Researcher: The target is a VirE N-terminal domain protein from unclassified Bacteroidales, with this sequence: METSTITKSKSKAVQSEYKRHPSGEYTANDMIGAWEKGYKEGREYILGDISKINDLANSALYVMQEFHADVLSKNGCKRVFLKVHPKSARFIVALDCDVYFDDKRCDPIYAGVSKIAKEHPICITFMPFEREDGINYAALDADGYVKII

The starting nanobody is: QVQLQESGGGLVQAGGSLRLSCAASGNIFGLHVMGWYRQAPGKERELVASINMFGRAKYADSVKGRFTISRDNAKNTVYLQMNSLKPEDTAVYYCAAWNPNFLDMLLGRPGDVDYWGQGTQVTVSS

Predicted structure:
Amino acid sequence: METSTITKSKSKAVQSEYKRHPSGEYTANDMIGAWEKGYKEGREYILGDISKINDLANSALYVMQEFHADVLSKNGCKRVFLKVHPKSARFIVALDCDVYFDDKRCDPIYAGVSKIAKEHPICITFMPFEREDGINYAALDADGYVKII
Amino acid sequence: QVQLQESGGGLVQAGGSLRLSCAASGNIFGLHVMGWYRQAPGKERELVASINMFGRAKYADSVKGRFTISRDNAKNTVYLQMNSLKPEDTAVYYCAAWNPNFLDMLLGRPGDVDYWGQGTQVTVSS
């Protein structure tokens, strides 16, 4: 059996091409673009890949919602960012500086993080929050983080 | 199972205010995105405001700056404060709840509603 390769013309109007992240991870924009392309073109394997990443993200949001309700909302949480890998989720939580630098106030937070890490493929890290303009949103976006709070 | 019960609708003059409440029964209120839809006669039901499980709100352009959505997870209740009401705001207002979906959040679209309230009439007279 012979395999053929189809070469596309380069004369088309310029459009943004969608590229996978080098590590095989999807950024937020990659996920949007892949879903739209997969849906419009009827490519089931693309939709399947996006569905798996979406399921992981939703499961992680479920766990984080409980942690936020029980602990973070009571302990200076100001912002939450999510980055989804194929088999894990990473959160960055911005905490008021008063909490972030106070080990005793962080004790219940770290206990909750430990419990989550034992049961779920979820990594939670923290950064201090002083003011909104102290957050480097461009760097977070470039690293694949999406703001969810 | 979740059941939604609206209250606070009624008749108000233009420029007035109303506060709608939606009490959720059931055990998973904090796991849902909560929202308010409205439907005027002859129109499609439209999303007016939503608030996610972390408290972040989104609004339709037609109500931005006039309406405020909030939630009290301890009381399993979502509110819609409606200020500066216009005759165009006349509609049946429905409380709605749906499971979070990350892709829908990225796309900026509402999720598929899992639970609807019965609706409450808001009428704004000239």
């Amino acid at each position: 059996m012979e395999t053929s390769t189809i070469t596309k013309s380069k004369s088309k109007a310029v459009q943004s091409e969608y590229k996978r992240h080098p590590s095989g991870e999807y950024t937020a924009n990659d996920m949007i673009g892949a879903w739209e392309k997969g849906y419009k073109e009827g490519r089931e394997y693309i939709l399947g890949d996006i569905s798996k990443i979406n399921d992981l993200a939703n499961s992680a949001l479920y766990v984080m919602q409980e942690f936020h309700a029980d602990v973070l909302s009571k302990n200076g949480c100001k912002r939450v960012f999510l980055k989804v890998h194929p088999k894990s989720a990473r959160f960055i939580v911005a905490l008021d500086c008063d909490v972030y630098f106070d080990d005793k106030r962080c004790d219940p937070i770290y206990a909750g993080v430990s419990k989550i890490a034992k049961e779920h493929p979820i990594c939670i890290t923290f950064m201090p929050f002083e003011r909104e303009d102290g957050i480097n949103y461009a760097a977070l976006d470039a690293d694949g983080y999406v703001k969810i709070i | 199972q979740v059941q939604l019960q609206e209250s606070g609708g009624g008749l108000v003059q233009a420029g007035g205010s109303l506060r709608l409440s939606c009490a959720a029964s059931g055990n998973i209120f904090g796991l849902h995105v909560m929202g308010w839809y409205r439907q005027a006669p002859g129109k499609e039901r439209e999303l007016v405001a939503s608030i996610n499980m972390f408290g972040r709100a989104k609004y339709a352009d037609s109500v931005k700056g006039r309406f405020t959505i909030s939630r009290d997870n301890a009381k399993n209740t979502v509110y819609l404060q409606m200020n500066s009401l216009k005759p165009e705001d006349t509609a049946v207002y429905y409380c709605a709840a749906w499971n979070p979906n990350f892709l829908d959040m990225l796309l900026g679209r509402p999720g598929d509603v899992d639970y609807w309230g019965q609706g409450t009439q808001v009428t704004v007279s000239s």

Modeller: All structures and binding outcomes discussed here are computed predictions, not measurements.

Researcher: Numbering sequentially along each chain, the first trial changes the binder's L to R at position 31, R to Q at 56 and P to L at 100. What happens?

Modeller: Computed binding goes up, and this becomes the baseline. Binder R56 sat near the target's K147, another positive charge; neutral Q56 instead hydrogen-bonds to the target's I148 backbone and touches I149. R31 adds a salt bridge to target E66, and L100 rests against target L61. Any of the three could contribute.

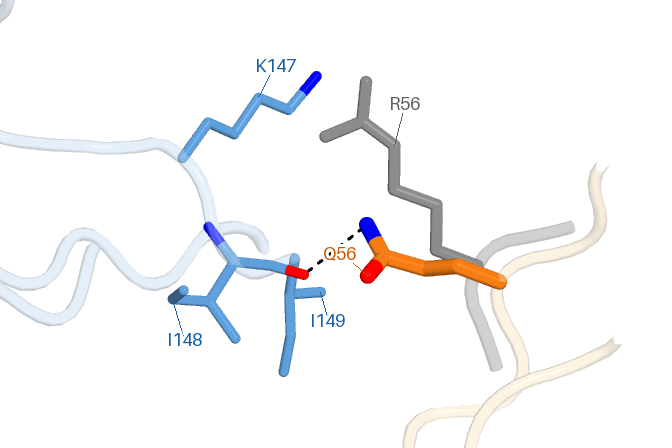
R to Q at position 56 beside target K147, I148 and I149, with the old side chain gray, the new orange and target residues blue. In every panel, a dashed line is a polar contact in that particular model; the text counts only contacts that most of the models share.

Researcher: What about R to K at position 31, F to N at 102 and L to F at 106?

Modeller: Computed binding drops sharply, with no reliable pose. In the baseline, binder F102 in CDR3 sits among target A57, L61, L82, V84 and V146. Polar asparagine probably suits that hydrophobic pocket poorly, though its effect isn't isolated.

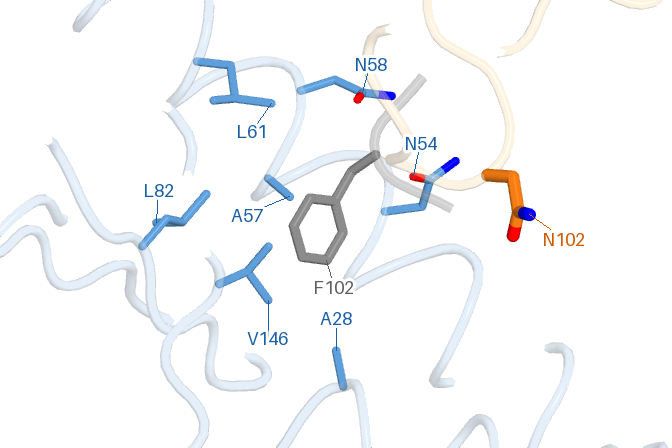
F to N at position 102, overlaid on the baseline pose near target A57, L61 and L82.

Researcher: And N to Y at position 101, L to R at 103 and L to K at 106?

Modeller: Computed binding goes far down, and the binder's placement is uncertain. Binder L103 touched target I50, while L106 touched target A28, I32 and V146, all unlikely partners for charged side chains. N101, which hydrogen-bonded to target N54, is also gone.

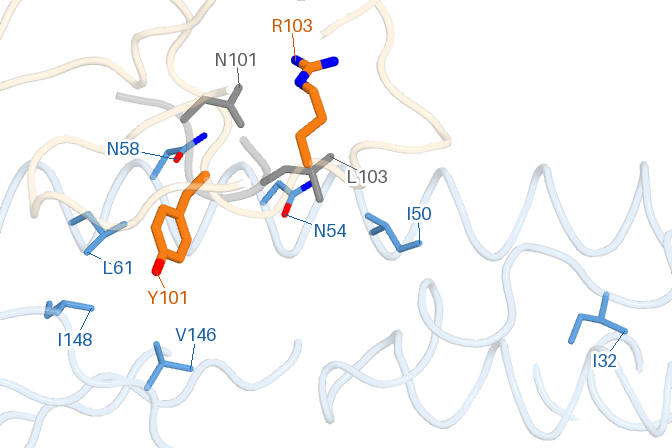
N to Y at position 101 and L to R at 103, with target I50, N54 and N58.

Researcher: Next is G to P at position 30, R to N at 31 and F to L at 54.

Modeller: Computed binding goes down. Binder F54 in CDR2 spans target L61, M64, Q65, H68, I148 and I149, whereas the smaller leucine keeps only I149. In CDR1, N31 loses the salt bridge to target E66, and P30 makes no lasting contact.

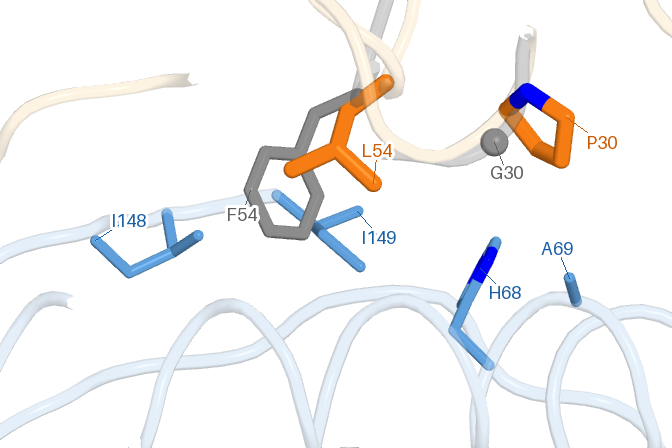
F to L at position 54 and G to P at 30, with the old binder overlaid on the new pose near target H68, I148 and I149.

Researcher: How do R to V at position 31, N to F at 101 and F to A at 102 fare?

Modeller: There is a large fall in computed binding, and no dependable pose. Alanine would leave the pocket around binder F102 mostly empty, and the other replacements remove side chains that bonded to target E66 and N54.

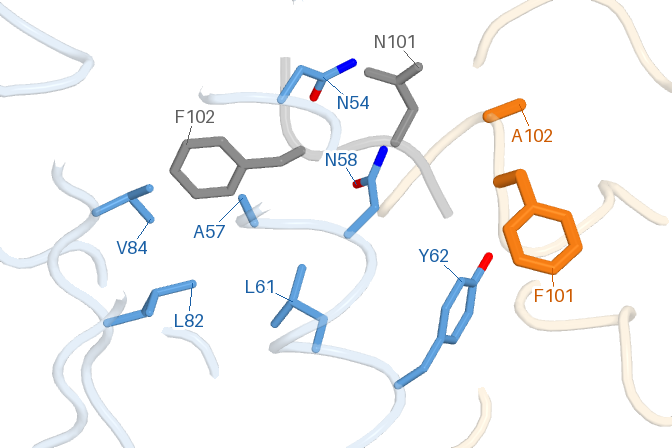
F to A at position 102 and N to F at 101, overlaid on the baseline pose near target N54, L61 and V84.

Researcher: What of G to S at position 30, R to F at 31 and L to F at 106?

Modeller: Computed binding falls steeply. F31 still meets target Y62 but cannot form the salt bridge. Despite its size, F106 loses target A28 and I32, keeping only V146, and binder F102 loses target L61. A ring at 106 may fit this part of the loop badly.

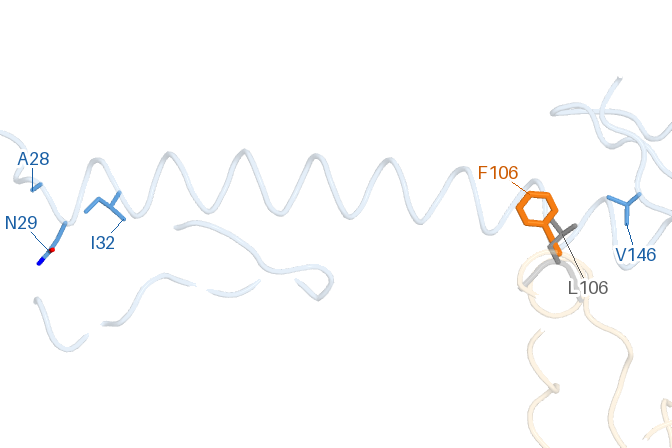
L to F at position 106, with target A28, I32 and V146.

Researcher: Then V to P at position 33, M to I at 53 and L to F at 103?

Modeller: Computed binding rises, and all three enter the baseline. Binder I53 keeps target Y62 and Q65 and adds a backbone hydrogen bond to Q65. The broader F103 lies against target N54 as well as I50. P33 has no stable contact, so any effect is probably indirect. Binder R31 trades its salt bridge for a backbone hydrogen bond to target Y62, suggesting the bridge is dispensable.

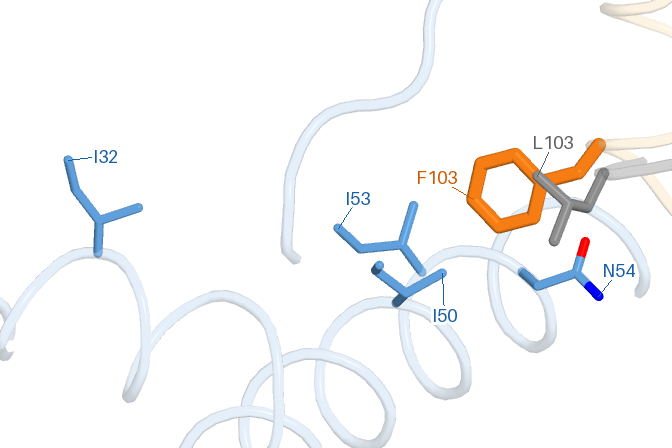
L to F at position 103, with target I50, I53 and N54.

Researcher: What follows from I to V at position 53 and L to Q at 106?

Modeller: A big drop in computed binding. The shorter V53 loses target Y62 and the hydrogen bond to Q65. Q106 reaches target I32 as well as V146, but puts a polar amide beside hydrocarbon, which may be costly.

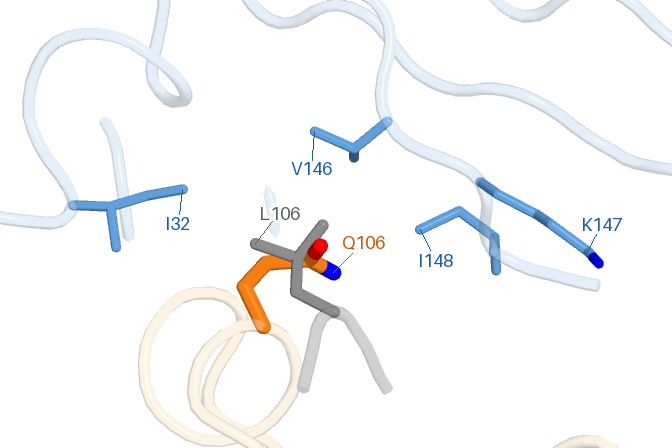
L to Q at position 106, with target I32 and V146.

Researcher: And R to K at position 31, N to L at 101 and F to E at 102?

Modeller: Computed binding plunges, leaving no trustworthy pose. A likely cause is that glutamate would bury a charge among target A57, L61, L82 and V84.

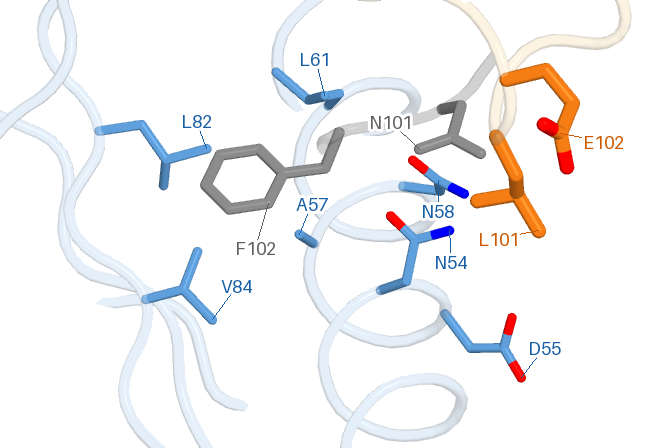
F to E at position 102 and N to L at 101, overlaid on the baseline pose near target N54, L61 and L82.

Researcher: What happens with I to V at position 53 and F to Y at 103?

Modeller: Computed binding goes down a long way. V53 again gives up target Y62 and the hydrogen bond to Q65. Y103 keeps target I50 and N54 and adds W35, but loses its backbone hydrogen bond to N54. The added hydroxyl may sit poorly on this largely hydrophobic surface, though either replacement could be responsible.

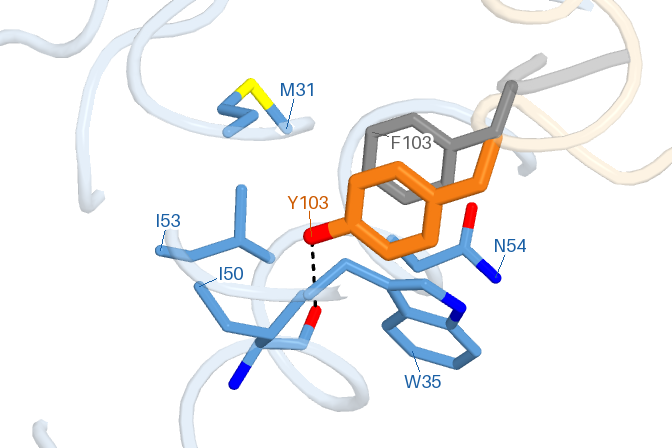
F to Y at position 103, with target W35, I50 and N54.

Researcher: How about R to Y at position 31, I to Q at 53 and F to L at 54?

Modeller: Computed binding goes down heavily, and the binder shifts. Y31 takes over the patch that binder F54 covered, including target L61, M64 and I149. L54 moves to target K147, and Q53 leaves target Y62 and Q65. Filling the patch from another loop apparently doesn't compensate.

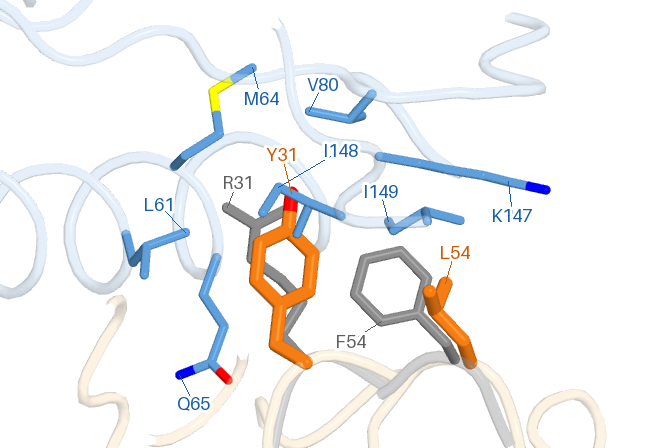
R to Y at position 31 and F to L at 54, with the old binder overlaid on the new pose near target L61, M64, K147 and I149.

Researcher: And R to F at position 31, I to S at 53 and F to V at 102?

Modeller: They send computed binding far down, and the pose is unreliable. Valine is hydrophobic, but probably too short to replace the ring against target L82 and V84. Serine likewise offers target Y62 and Q65 less surface than isoleucine does.

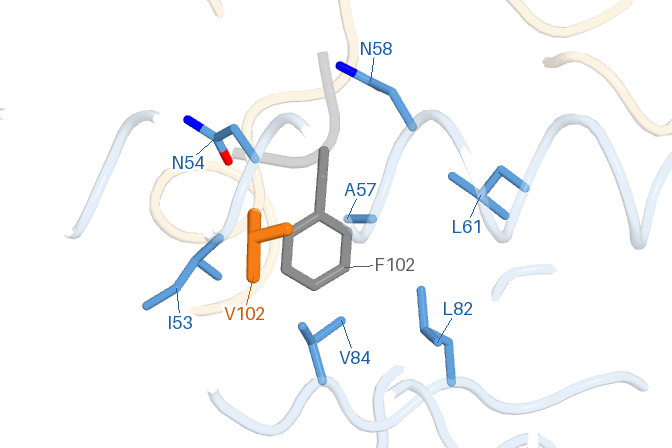
F to V at position 102, with target A57, L61, L82 and V84.

Researcher: What do L to P at position 100 and F to L at 103 do?

Modeller: Computed binding drops greatly with these two starting residues restored. P100 keeps target Y62 but loses L61 and N58, including the backbone hydrogen bond. L103 keeps its backbone bond to target N54, yet leans on W35 instead of I50 and N54. This suggests that at least one of binder L100 and F103 matters.

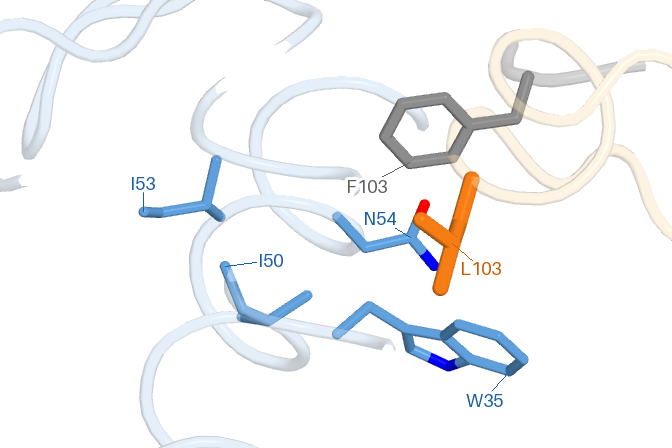
F to L at position 103, with target W35, I50 and N54.

Researcher: Next is N to L at position 52, F to W at 54 and F to Y at 103.

Modeller: Computed binding is much lower. N52 only grazed target I148, and L52 has no lasting contact. W54 exchanges target L61 for H68, while Y103 adds target M31 and W35. Nearby, binder I53 loses target Y62 and its hydrogen bond to Q65, so the bulkier tryptophan may be displacing CDR2.

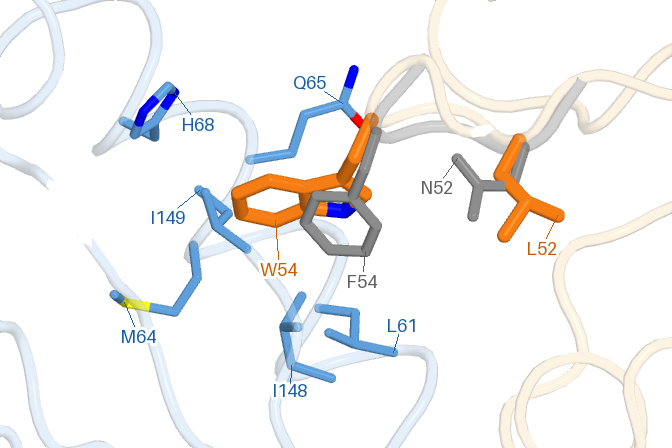
F to W at position 54 and N to L at 52, with the old binder overlaid on the new pose near target L61, H68 and I148.

Researcher: How do I to M at position 53 and L to I at 100 fare?

Modeller: Computed binding falls sharply. M53 gains target L61 and I100 keeps the same neighbours, but they lose their backbone hydrogen bonds to target Q65 and N58 respectively. Binder R31 also loses its bond to target Y62. Side-chain shape may matter here by positioning the backbone.

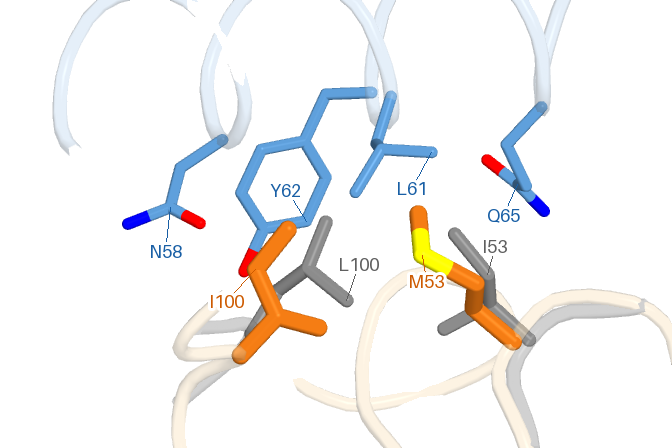
L to I at position 100 and I to M at 53, with the old binder overlaid on the new pose near target N58, L61, Y62 and Q65.

Researcher: What about F to Y at position 54 and L to Q at 100?

Modeller: The result is a large drop in computed binding. Y54 keeps the ring's contacts and adds hydrogen bonds to the backbone of target L61 and Q65. However, polar Q100 loses target L61, binder Q56 loses target I149, and binder M105 loses target I148. The lost hydrophobic contact may outweigh the new bonds.

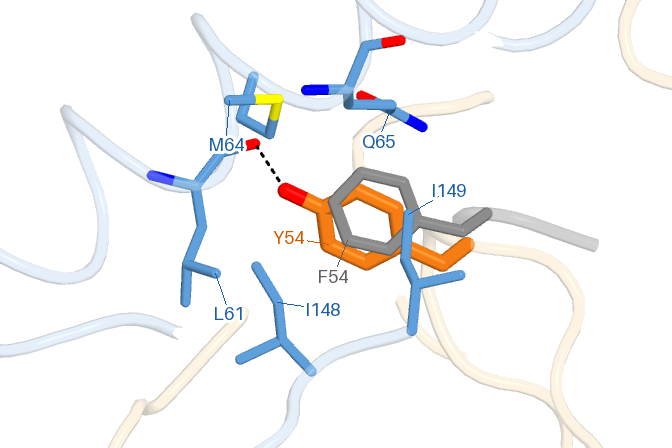
F to Y at position 54, with target L61, M64, Q65 and I149.

Researcher: And I to N at position 28 and N to T at 52?

Modeller: Computed binding goes up, and both replacements join the baseline. Position 28 has no stable contact before or after, and T52 gives up a faint touch on target I148. Binder F103 even loses its backbone hydrogen bond to target N54. The contacts don't explain this gain.

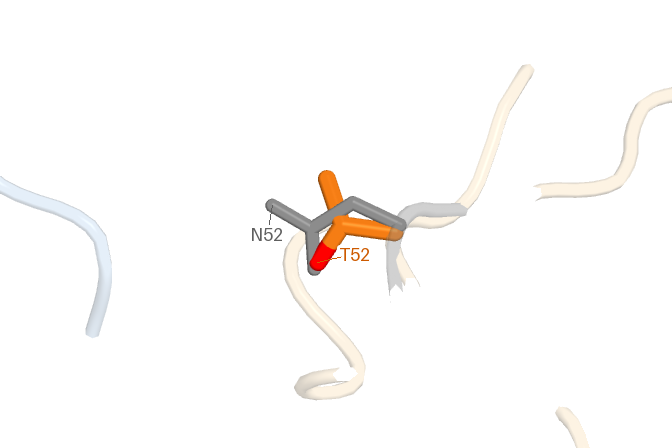
N to T at position 52, with the old binder overlaid on the new pose and no target residue near enough to draw.

Researcher: What of F to M at position 54, K to R at 58 and L to V at 106?

Modeller: Computed binding goes down. M54 picks up target H68 but loses L61 and I148, suggesting that a flexible chain covers this patch less well than the phenyl ring. V106 sits more firmly against target V146 than leucine did, and binder position 58 has no lasting contact either way.

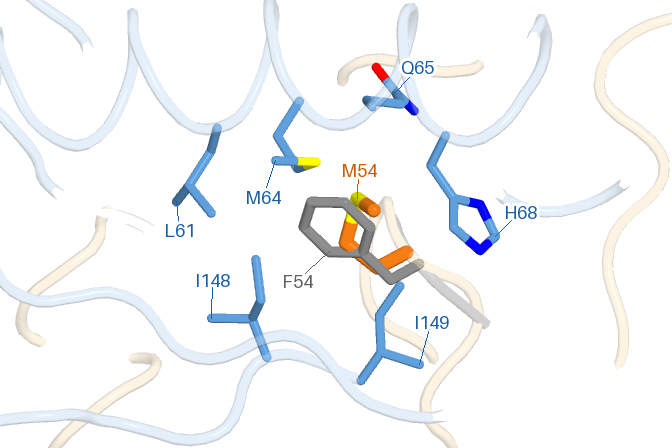
F to M at position 54, with target L61, H68 and I148.

Researcher: Which design comes out best overall?

Modeller: The baseline carrying N28, R31, P33, T52, I53, Q56, L100 and F103. Its computed binding is far above the starting nanobody's, and its interface is predicted with confidence. Its sequence is: QVQLQESGGGLVQAGGSLRLSCAASGNNFGRHPMGWYRQAPGKERELVASITIFGQAKYADSVKGRFTISRDNAKNTVYLQMNSLKPEDTAVYYCAAWNLNFFDMLLGRPGDVDYWGQGTQVTVSS

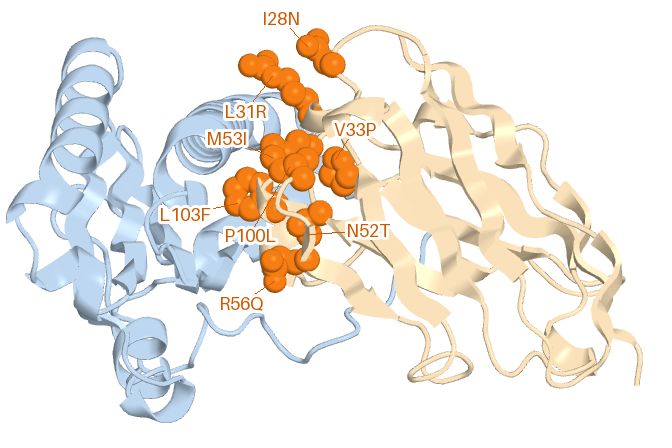
The whole final complex, with the target pale blue, the binder pale orange and side chains that differ from the start as orange spheres.

Researcher: What does this target want from a binder?

Modeller: The predictions favor closely fitting hydrophobic side chains, with backbone hydrogen bonds to the target's helical N54, N58, Y62 and Q65. Because replacements come in groups, each preference is an inference.

In the binder's CDR3, they favor phenylalanine at 102 in the pocket of target A57, L61, L82 and V84; every trial with a smaller, polar or charged residue there lacks a reliable pose. They also favor leucine at 100 against target L61 and Y62, and phenylalanine at 103 against target I50 and N54. The best design retains N101 bonded to target N54, M105 against target L61 and I148, and leucine at 106.

In CDR2, they favor isoleucine at 53 beside target Y62 and Q65, phenylalanine at 54 bridging target L61 and M64 to I148 and I149, and neutral glutamine at 56. In CDR1, G30 and R31 supply backbone hydrogen bonds to target Q65 and Y62.

The predictions argue against a positive charge beside target K147, and against polar or charged residues on the hydrophobic patches. Even conservative replacements at binder positions 53, 54, 100 and 103 accompany lower computed binding, so shape appears to matter as much as hydrophobicity.